The target was a muconolactone isomerase domain-containing protein from Bacteroidota, possibly a single domain of it: MARLSGKIRCNFAYTIKHKIMENQKNNIPDFTTPTTKILAIGRWTEKGLNPETRLPVMTKEVPATVRLYLTGAIEMWYVKPDLSGVVFIMNVADVDTAHQLLEKLPLGQAGMMEFDYTPLGPITPLRFLLSEEDAA

The starting binder was an antibody Fv: VH: EVQLVESGGGLVQPGGSLRLSCAASGLTLSNRTMSWVRQAPGKGLEWVSVFLDERNKSNADSVKGRFTISRDNSKNTLYLQMNSLRAEDTAVYYCARNVGMRGMAVWGQGTTVTVSS VL: DIQMTQSPSSLSASVGDRVTITCRASQSIDTWLNWYQQKPGKAPKLLIYAADNLESGVPSRFSGSGSGTDFTLTISSLQPEDFAIYYCQENKKLLTGYTFGPGTKVDIK

Computed backbone of the complex, before any changes:
């Protein structure tokens, strides 16, 4: 098995660019990707901005979110540095499943947080590196 | 402040086509869930179509195969392409923003479509 | 497919009356039920979401209750500006359809 050098790794990026241009010219299949994750970006509603009403719900929110994480449904989760909301990467394959899981958390049930969703999937253009390398 | 403004309504003959637009301001429509809802004269509200992206959208059965929802992110505008129009498609068409459990929290003022000979 | 019904289809009441409108789903929708108010010539306005949460800016005389299949909108003391049609709507799924109830018209005597 040949060891790849840094120069060879740079040539991989150049090769990917050329393969993509050739496939577009030759009408080769699109780069669609299956949905395997859902990005969910949570924002405070007007109701969620009041600290006196938010705090009791937050004390219930944290344990509920930990339980959801431990089911495997949450891959990663973060708080935005400006404290305007939270970000989840969900291990679910459709938006409605992510919606139902997150909106059942205490903040969602109290109407204090709402989410925007972005479906995510594998970086399918990378498959061009596999087909030519595997032929050897 | 979020505003949704529908346009493109008018009088059209049965079998004809029309494209409705919903221009948004104060909100970027990319990655946001949006709906079309219609209301025939003197009748109730009927959900027509919902769009998040080209793989996450759906139509009501009453318009399936005839209506196509889409979005142009560069224009921040949602569209409803209506083909093979019928008299029963006569309605005011509203654009609405869907927000989680709050449902359709923001509505436009509507655009009127009349399908008649 | 979820069917939604409302009762009554219309009613007349006096200012100050307590008004109750019911909504029934053909199958359980848990608490995924919204209420909208629509005045003549205007777009609908969200009043209550998730069965019992009051939307910001909506007067406290409006309230909602219920879960599963049976839901109620209550106006504790009817005001002249509450003359409108009220719609319930199931909101269980974000991307696979929504069903509105047929509406309840509230007229002021």

The site spanned a target helix carrying Asp96, His99, Gln100, Glu103 and Lys104, and neighbouring strands carrying Arg43, Glu114 and Asp116. Binder residues are marked HC (heavy chain) or LC (light chain) and numbered sequentially along each chain; unmarked residues are the target's. At the start, LC Trp32 and the third LC loop lay against the helix, while HC Arg32, Arg97 and Arg102 paired with the acidic strand residues. All structures and binding changes were computed by a prediction model, and none was measured.

The first candidate replaced HC valine 99 with asparagine and HC methionine 101 with histidine, and was a poorer predicted binder. The original side chains in this third HC loop had rested against Glu114 and Glu103, respectively. With both made polar, the complex could not be modelled reliably, and neither replacement could be singled out.

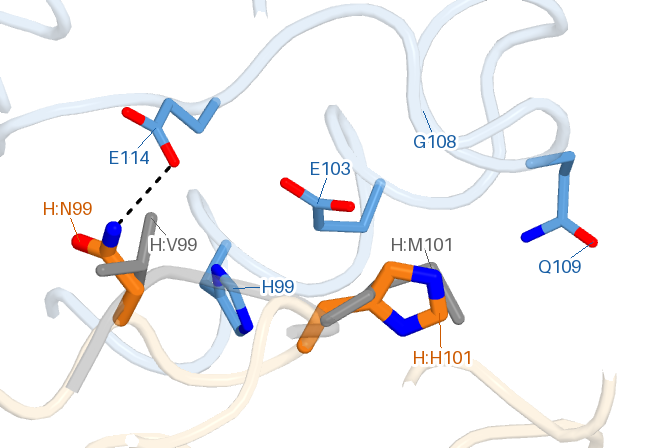
HC valine 99 to asparagine and HC methionine 101 to histidine near Glu103 and Glu114, with old side chains gray, new ones orange and target residues blue. These views use one predicted model apiece and draw its polar contacts as dashes; some don't hold up in repeat predictions, and the text doesn't count them.

Changing HC asparagine 31 to proline along with LC leucine 95 to phenylalanine was predicted to impair binding. The proline settled against Asp116, which the asparagine had only grazed. The phenylalanine kept the leucine's contact with Val95 but lost its backbone hydrogen bond to Asp96, and LC Asn53 let go of Lys47. These losses may have outweighed new contacts elsewhere.

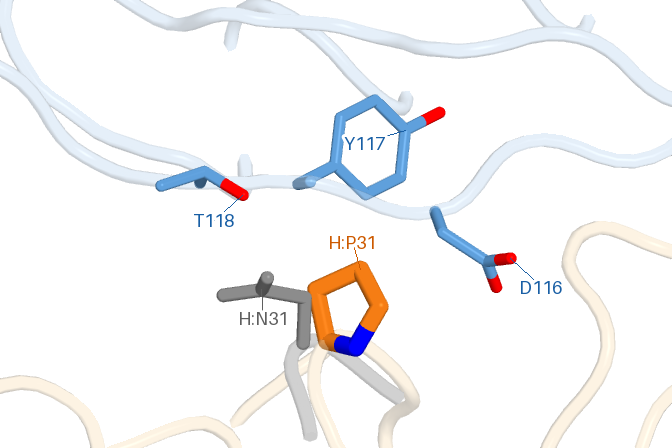
HC asparagine 31 to proline beside Asp116, Tyr117 and Thr118, with the old binder overlaid on the new pose.

HC leucine 52 to phenylalanine, in the second HC loop, gave a better predicted binder and became the working design. The leucine had touched Val95 and Pro119, whereas the ring found no lasting partner. Instead the antibody shifted: HC Asn31 engaged Arg43, and HC Arg32 left Asp116 to hydrogen-bond with the Trp44 backbone. The benefit probably came from this repositioning.

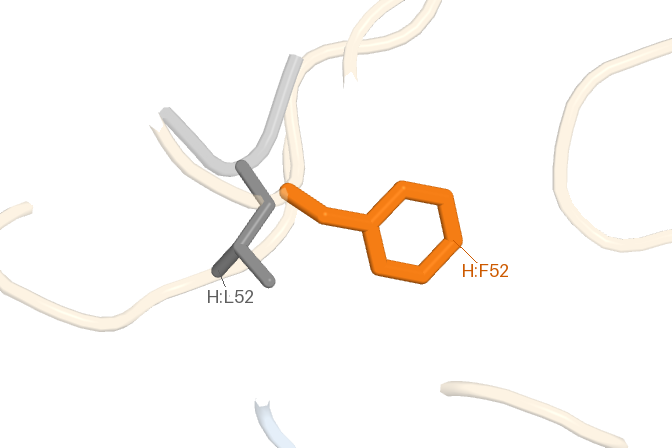
HC leucine 52 to phenylalanine, with the old binder overlaid on the new pose and no target residue near enough to draw.

Replacing HC valine 99 with arginine was predicted to impair binding severely. In the shifted pose, the valine sat against Thr45 and Gly111 in the target's loops. The arginine variant had no dependable placement, perhaps because a long, charged side chain fitted badly in a compact space near Lys47.

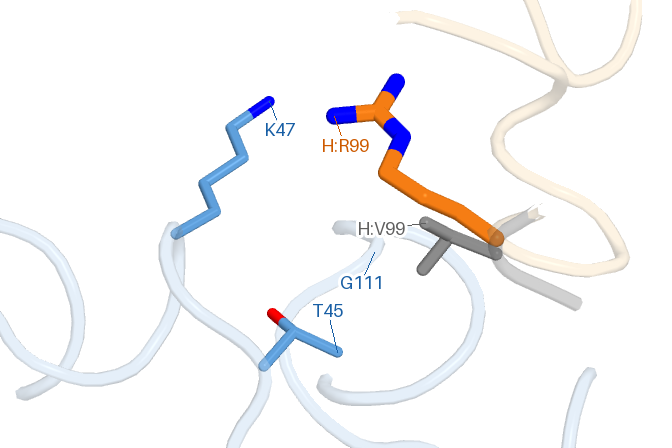
HC valine 99 to arginine, overlaid on the earlier pose near Thr45, Lys47 and Gly111.

HC asparagine 31 to aspartate left predicted binding about the same, and was not kept. A backbone hydrogen bond to Arg43 gave way to a salt bridge with that residue, but the new negative charge also lay near Asp116. Attraction and repulsion may have cancelled.

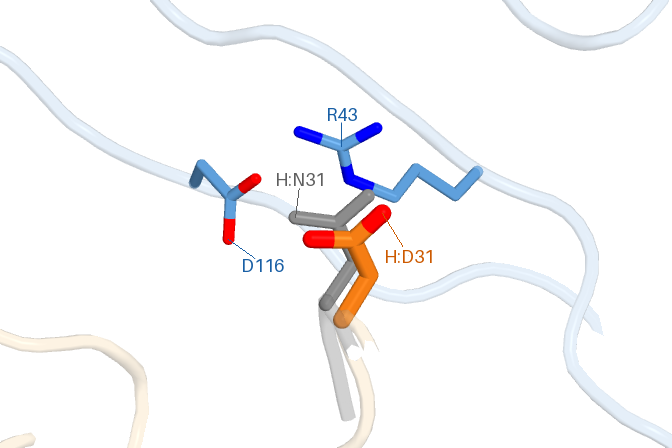
HC asparagine 31 to aspartate beside Arg43 and Asp116.

The next candidate, HC methionine 104 to leucine with LC tryptophan 32 to phenylalanine, was a poorer predicted binder. Neither side chain at HC 104 held a steady target contact, and the phenylalanine kept the tryptophan's contacts with His99, Gln100 and Glu103 while adding Lys104. However, the pose moved and the first HC loop lost its bonds to Arg43 and Trp44, a plausible cause of the decline.

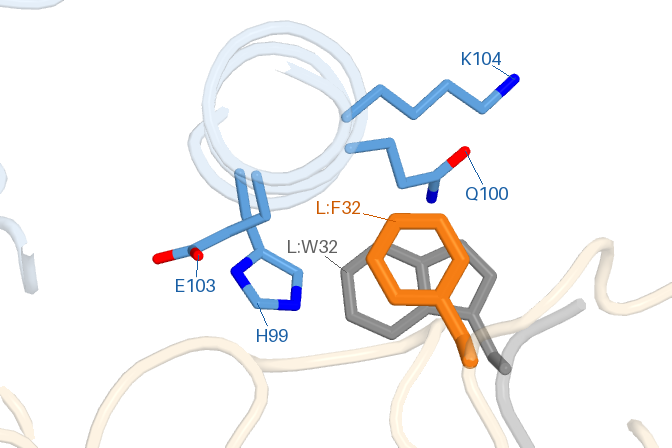
LC tryptophan 32 to phenylalanine against His99, Gln100, Glu103 and Lys104.

Together, LC tyrosine 49 to histidine and LC lysine 92 to tryptophan were predicted to improve binding, and both entered the working design. The framework histidine hydrogen-bonded to the Gln109 backbone, where the tyrosine had bonded to Lys47. The tryptophan lay against Gln100, as the lysine had, and added a backbone hydrogen bond to it. Its broad ring may have suited the helix surface, though the credit could not be divided.

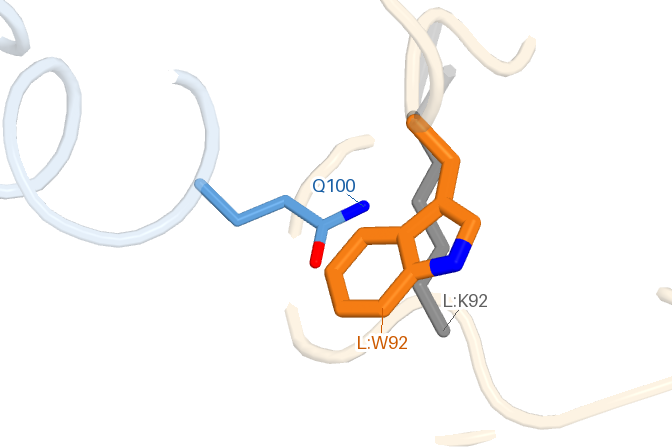
LC lysine 92 to tryptophan beside Gln100.

HC arginine 32 to alanine, paired with LC lysine 93 to glutamate, made a much poorer predicted binder with no trustworthy pose. The arginine had bonded to the Trp44 backbone, touched Thr45 and formed a salt bridge with Glu114, all beyond the reach of a methyl group. The lysine had rested on Asp96, which a glutamate would tend to repel. Either could have been responsible.

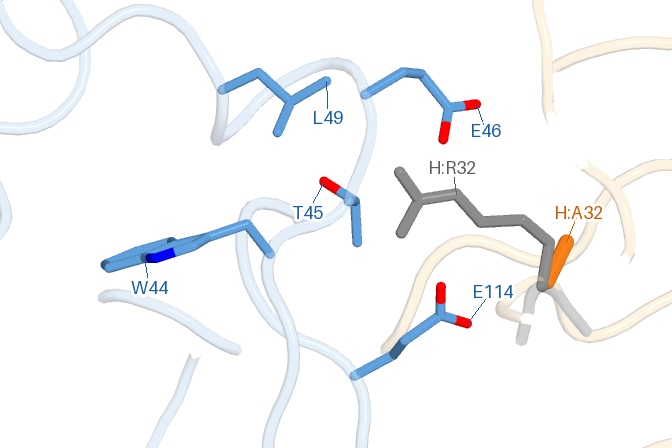
HC arginine 32 to alanine, overlaid on the earlier pose near Trp44, Thr45 and Glu114.

HC valine 99 to arginine was tried on the updated working design, and was again a far poorer predicted binder. The valine had still been tucked against Thr45 and Gly111, and once more the variant could not be placed with confidence. The repeat supported a preference for a small, nonpolar side chain here.

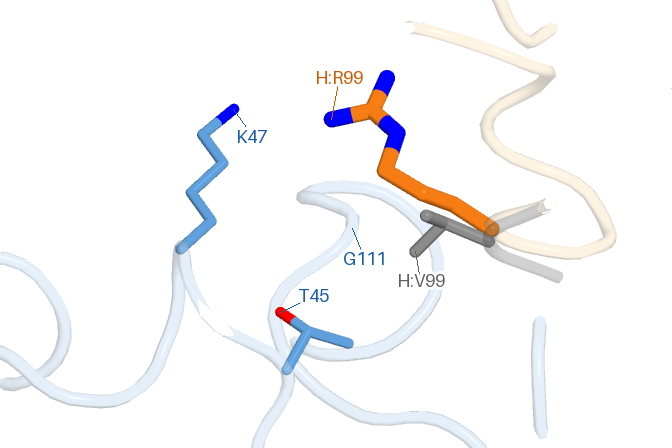
HC valine 99 to arginine, overlaid on the working design's pose beside Thr45, Lys47 and Gly111.

Predicted binding was impaired by HC arginine 102 to histidine combined with LC tryptophan 92 to lysine. The histidine replaced a like-charge approach to Lys47 with a hydrogen bond and also bonded to the backbone from Gln109 to Gly111, while the lysine kept the Gln100 contacts. These local changes did not explain the decline, but elsewhere HC Asn56 lost Tyr117, HC Val99 lost Thr45 and LC Leu94 lost Val95.

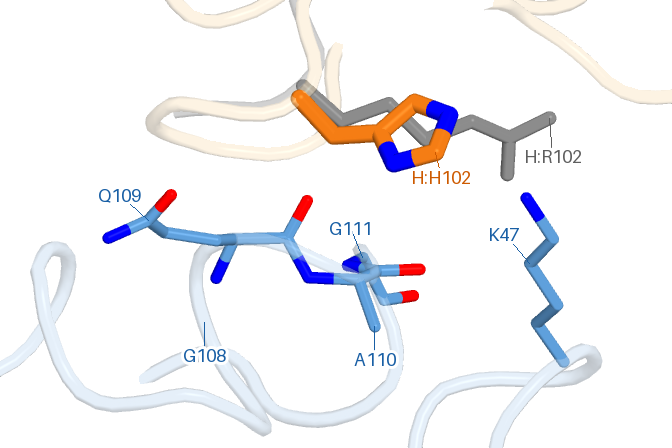
HC arginine 102 to histidine near Lys47, Gln109, Ala110 and Gly111.

A candidate carrying HC leucine 27 to isoleucine and HC asparagine 56 to leucine showed essentially no change in predicted binding, and was set aside. The isoleucine drew back from Glu46. The new leucine leaned on Tyr117 instead of hydrogen-bonding to its backbone, possibly an even trade.

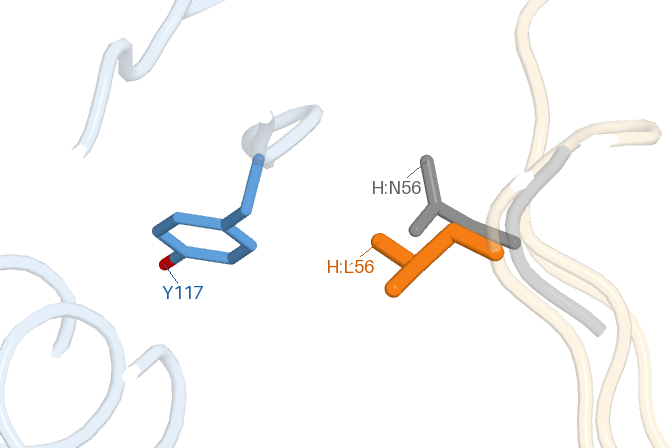
HC asparagine 56 to leucine beside Tyr117.

HC asparagine 31 to threonine with HC arginine 97 to serine was predicted to impair binding sharply, and yielded no reliable complex. The asparagine had held Arg43, while the arginine had formed salt bridges with Glu46 and Glu114. A short, neutral serine could not supply those bridges, making it the likelier cause, although it was not tested alone.

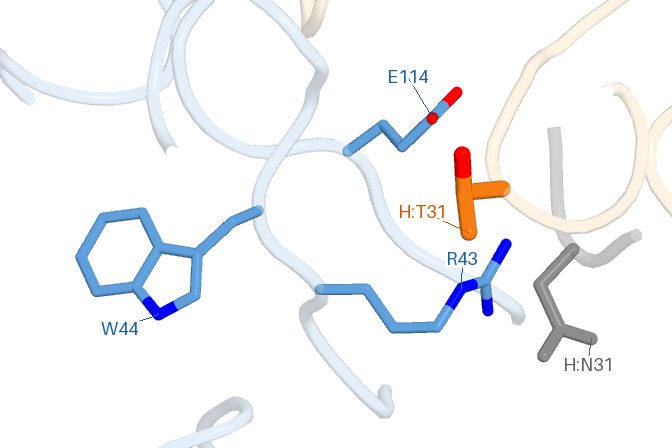
HC asparagine 31 to threonine, overlaid on the earlier pose near Arg43, Trp44 and Glu114.

Replacing HC phenylalanine 52 with tryptophan and HC arginine 102 with glutamine made little difference to predicted binding, so the working design stayed. The tryptophan reached Arg43, His99, Phe115 and Tyr117, where the phenylalanine had merely brushed Phe115. The glutamine removed the charge near Lys47 and bonded to it and the Ala110 backbone. These gains may have been offset as HC Val99 slipped off Thr45, and HC Met101 off Glu103 and Lys104.

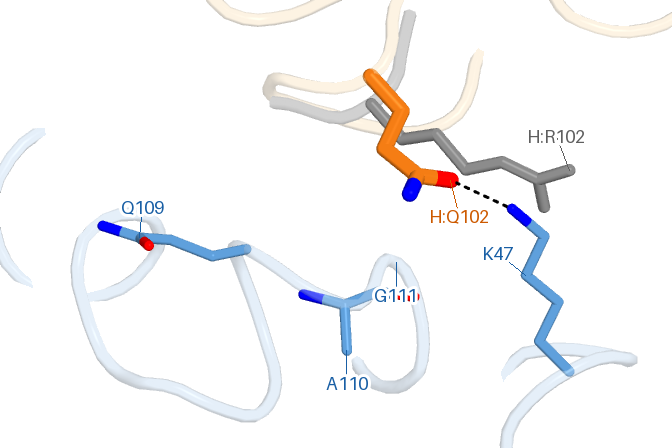
HC arginine 102 to glutamine near Lys47, Ala110 and Gly111.

On its own, LC tryptophan 32 to phenylalanine was predicted to improve binding, and was carried forward. The smaller ring covered the same His99, Gln100, Glu103 and Lys104, and perhaps let its neighbours approach: LC Asp30 now touched Lys104, and LC Asn91 made a backbone hydrogen bond to His99. Its earlier setback could have reflected either the accompanying HC 104 replacement or the different LC background.

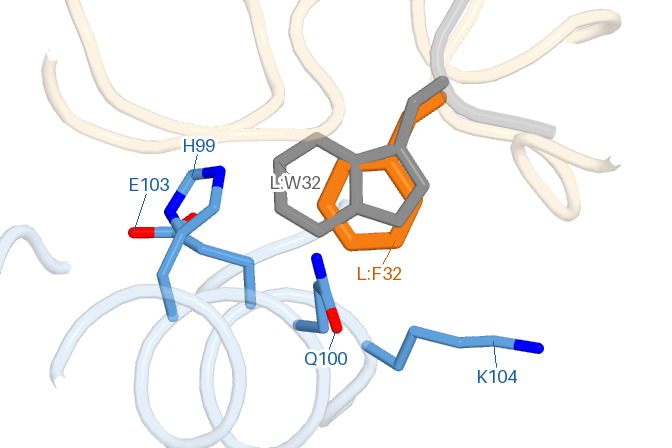
LC tryptophan 32 to phenylalanine beside the helix residues His99, Gln100, Glu103 and Lys104.

HC methionine 101 to leucine produced a much poorer predicted binder. The methionine had stretched across Glu103 and Lys104, with a backbone hydrogen bond to Glu103. Leucine touched Glu103 and Gln109 but lost both that bond and Lys104, suggesting that methionine's length and flexibility mattered beyond its hydrophobicity.

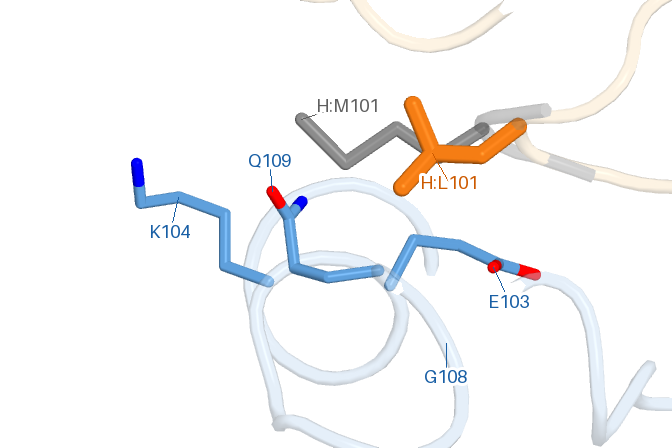
HC methionine 101 to leucine among Glu103, Lys104, Gly108 and Gln109.

Combining HC methionine 101 to histidine with LC leucine 94 to glutamine was predicted to impair binding greatly. The histidine hydrogen-bonded to Glu103 but, like leucine before it, missed Lys104. The glutamine retained Asp96, His99 and Tyr117 while losing the hydrophobic contact with Val95. Both losses may have contributed.

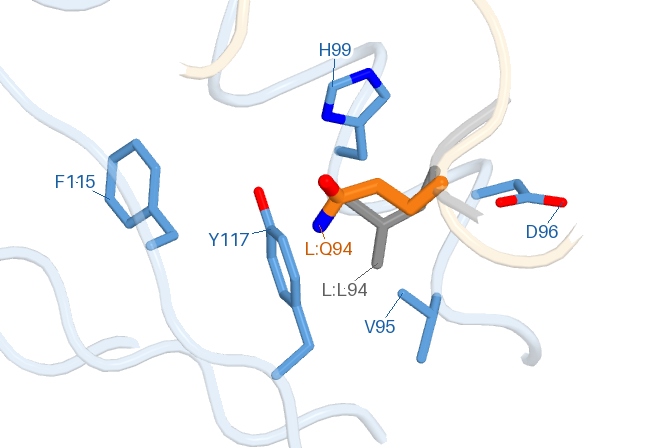
LC leucine 94 to glutamine near Val95, Asp96, His99 and Tyr117.

With HC arginine 97 to lysine and LC lysine 93 to histidine, the candidate was a far poorer predicted binder. The new lysine paired with Glu114 but not Glu46, probably because it lacked arginine's broad, forked tip. The histidine still lay against Asp96, though it would be mostly uncharged, and HC Met101 lost Lys104.

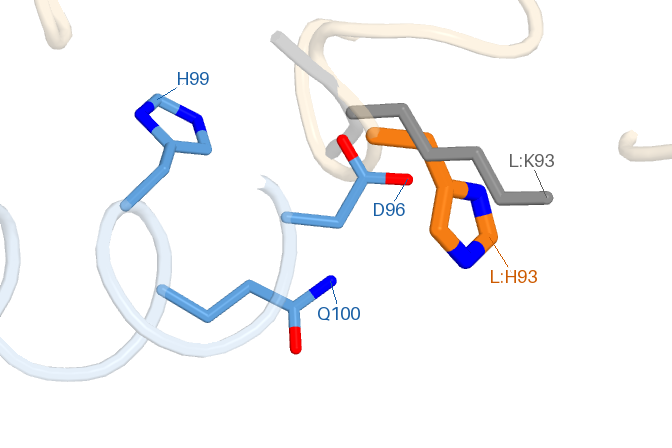
LC lysine 93 to histidine near Asp96, His99 and Gln100.

The best design overall carried HC leucine 52 to phenylalanine, LC tryptophan 32 to phenylalanine, LC tyrosine 49 to histidine and LC lysine 92 to tryptophan. It was a far better predicted binder than the start, with a confidently modelled interface.

Its sequence was: VH: EVQLVESGGGLVQPGGSLRLSCAASGLTLSNRTMSWVRQAPGKGLEWVSVFFDERNKSNADSVKGRFTISRDNSKNTLYLQMNSLRAEDTAVYYCARNVGMRGMAVWGQGTTVTVSS VL: DIQMTQSPSSLSASVGDRVTITCRASQSIDTFLNWYQQKPGKAPKLLIHAADNLESGVPSRFSGSGSGTDFTLTISSLQPEDFAIYYCQENWKLLTGYTFGPGTKVDIK

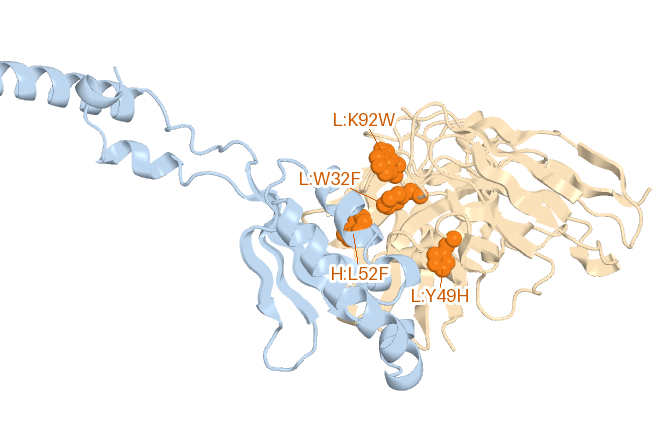
The whole final complex, with the target pale blue, the binder pale orange and side chains that differ from the start as orange spheres.

The predictions favored a binder that held the target's helix and the neighbouring acidic patch together. Along the helix, they favored phenylalanine at LC 32 over His99 to Lys104, and flexible methionine at HC 101 across Glu103 and Lys104. Compact valine at HC 99 suited Thr45 and Gly111, while phenylalanine at HC 52 seemed to help indirectly, through the pose.

Evidence from paired replacements was less certain, but favored arginines at HC 32 and HC 97 for Glu114, Glu46 and the Trp44 backbone. It also supported lysine at LC 93 by Asp96, hydrophobic leucine at LC 94 against Val95 and Tyr117, and tryptophan at LC 92 on Gln100 together with histidine at LC 49 by Gln109.

The predictions argued against a long, charged side chain at HC 99, branched or ring-shaped substitutes at HC 101, shortening either of those arginines, and removing the positive charge beside Asp96. Extra local contacts brought no predicted gain when established contacts of the third HC loop loosened in exchange.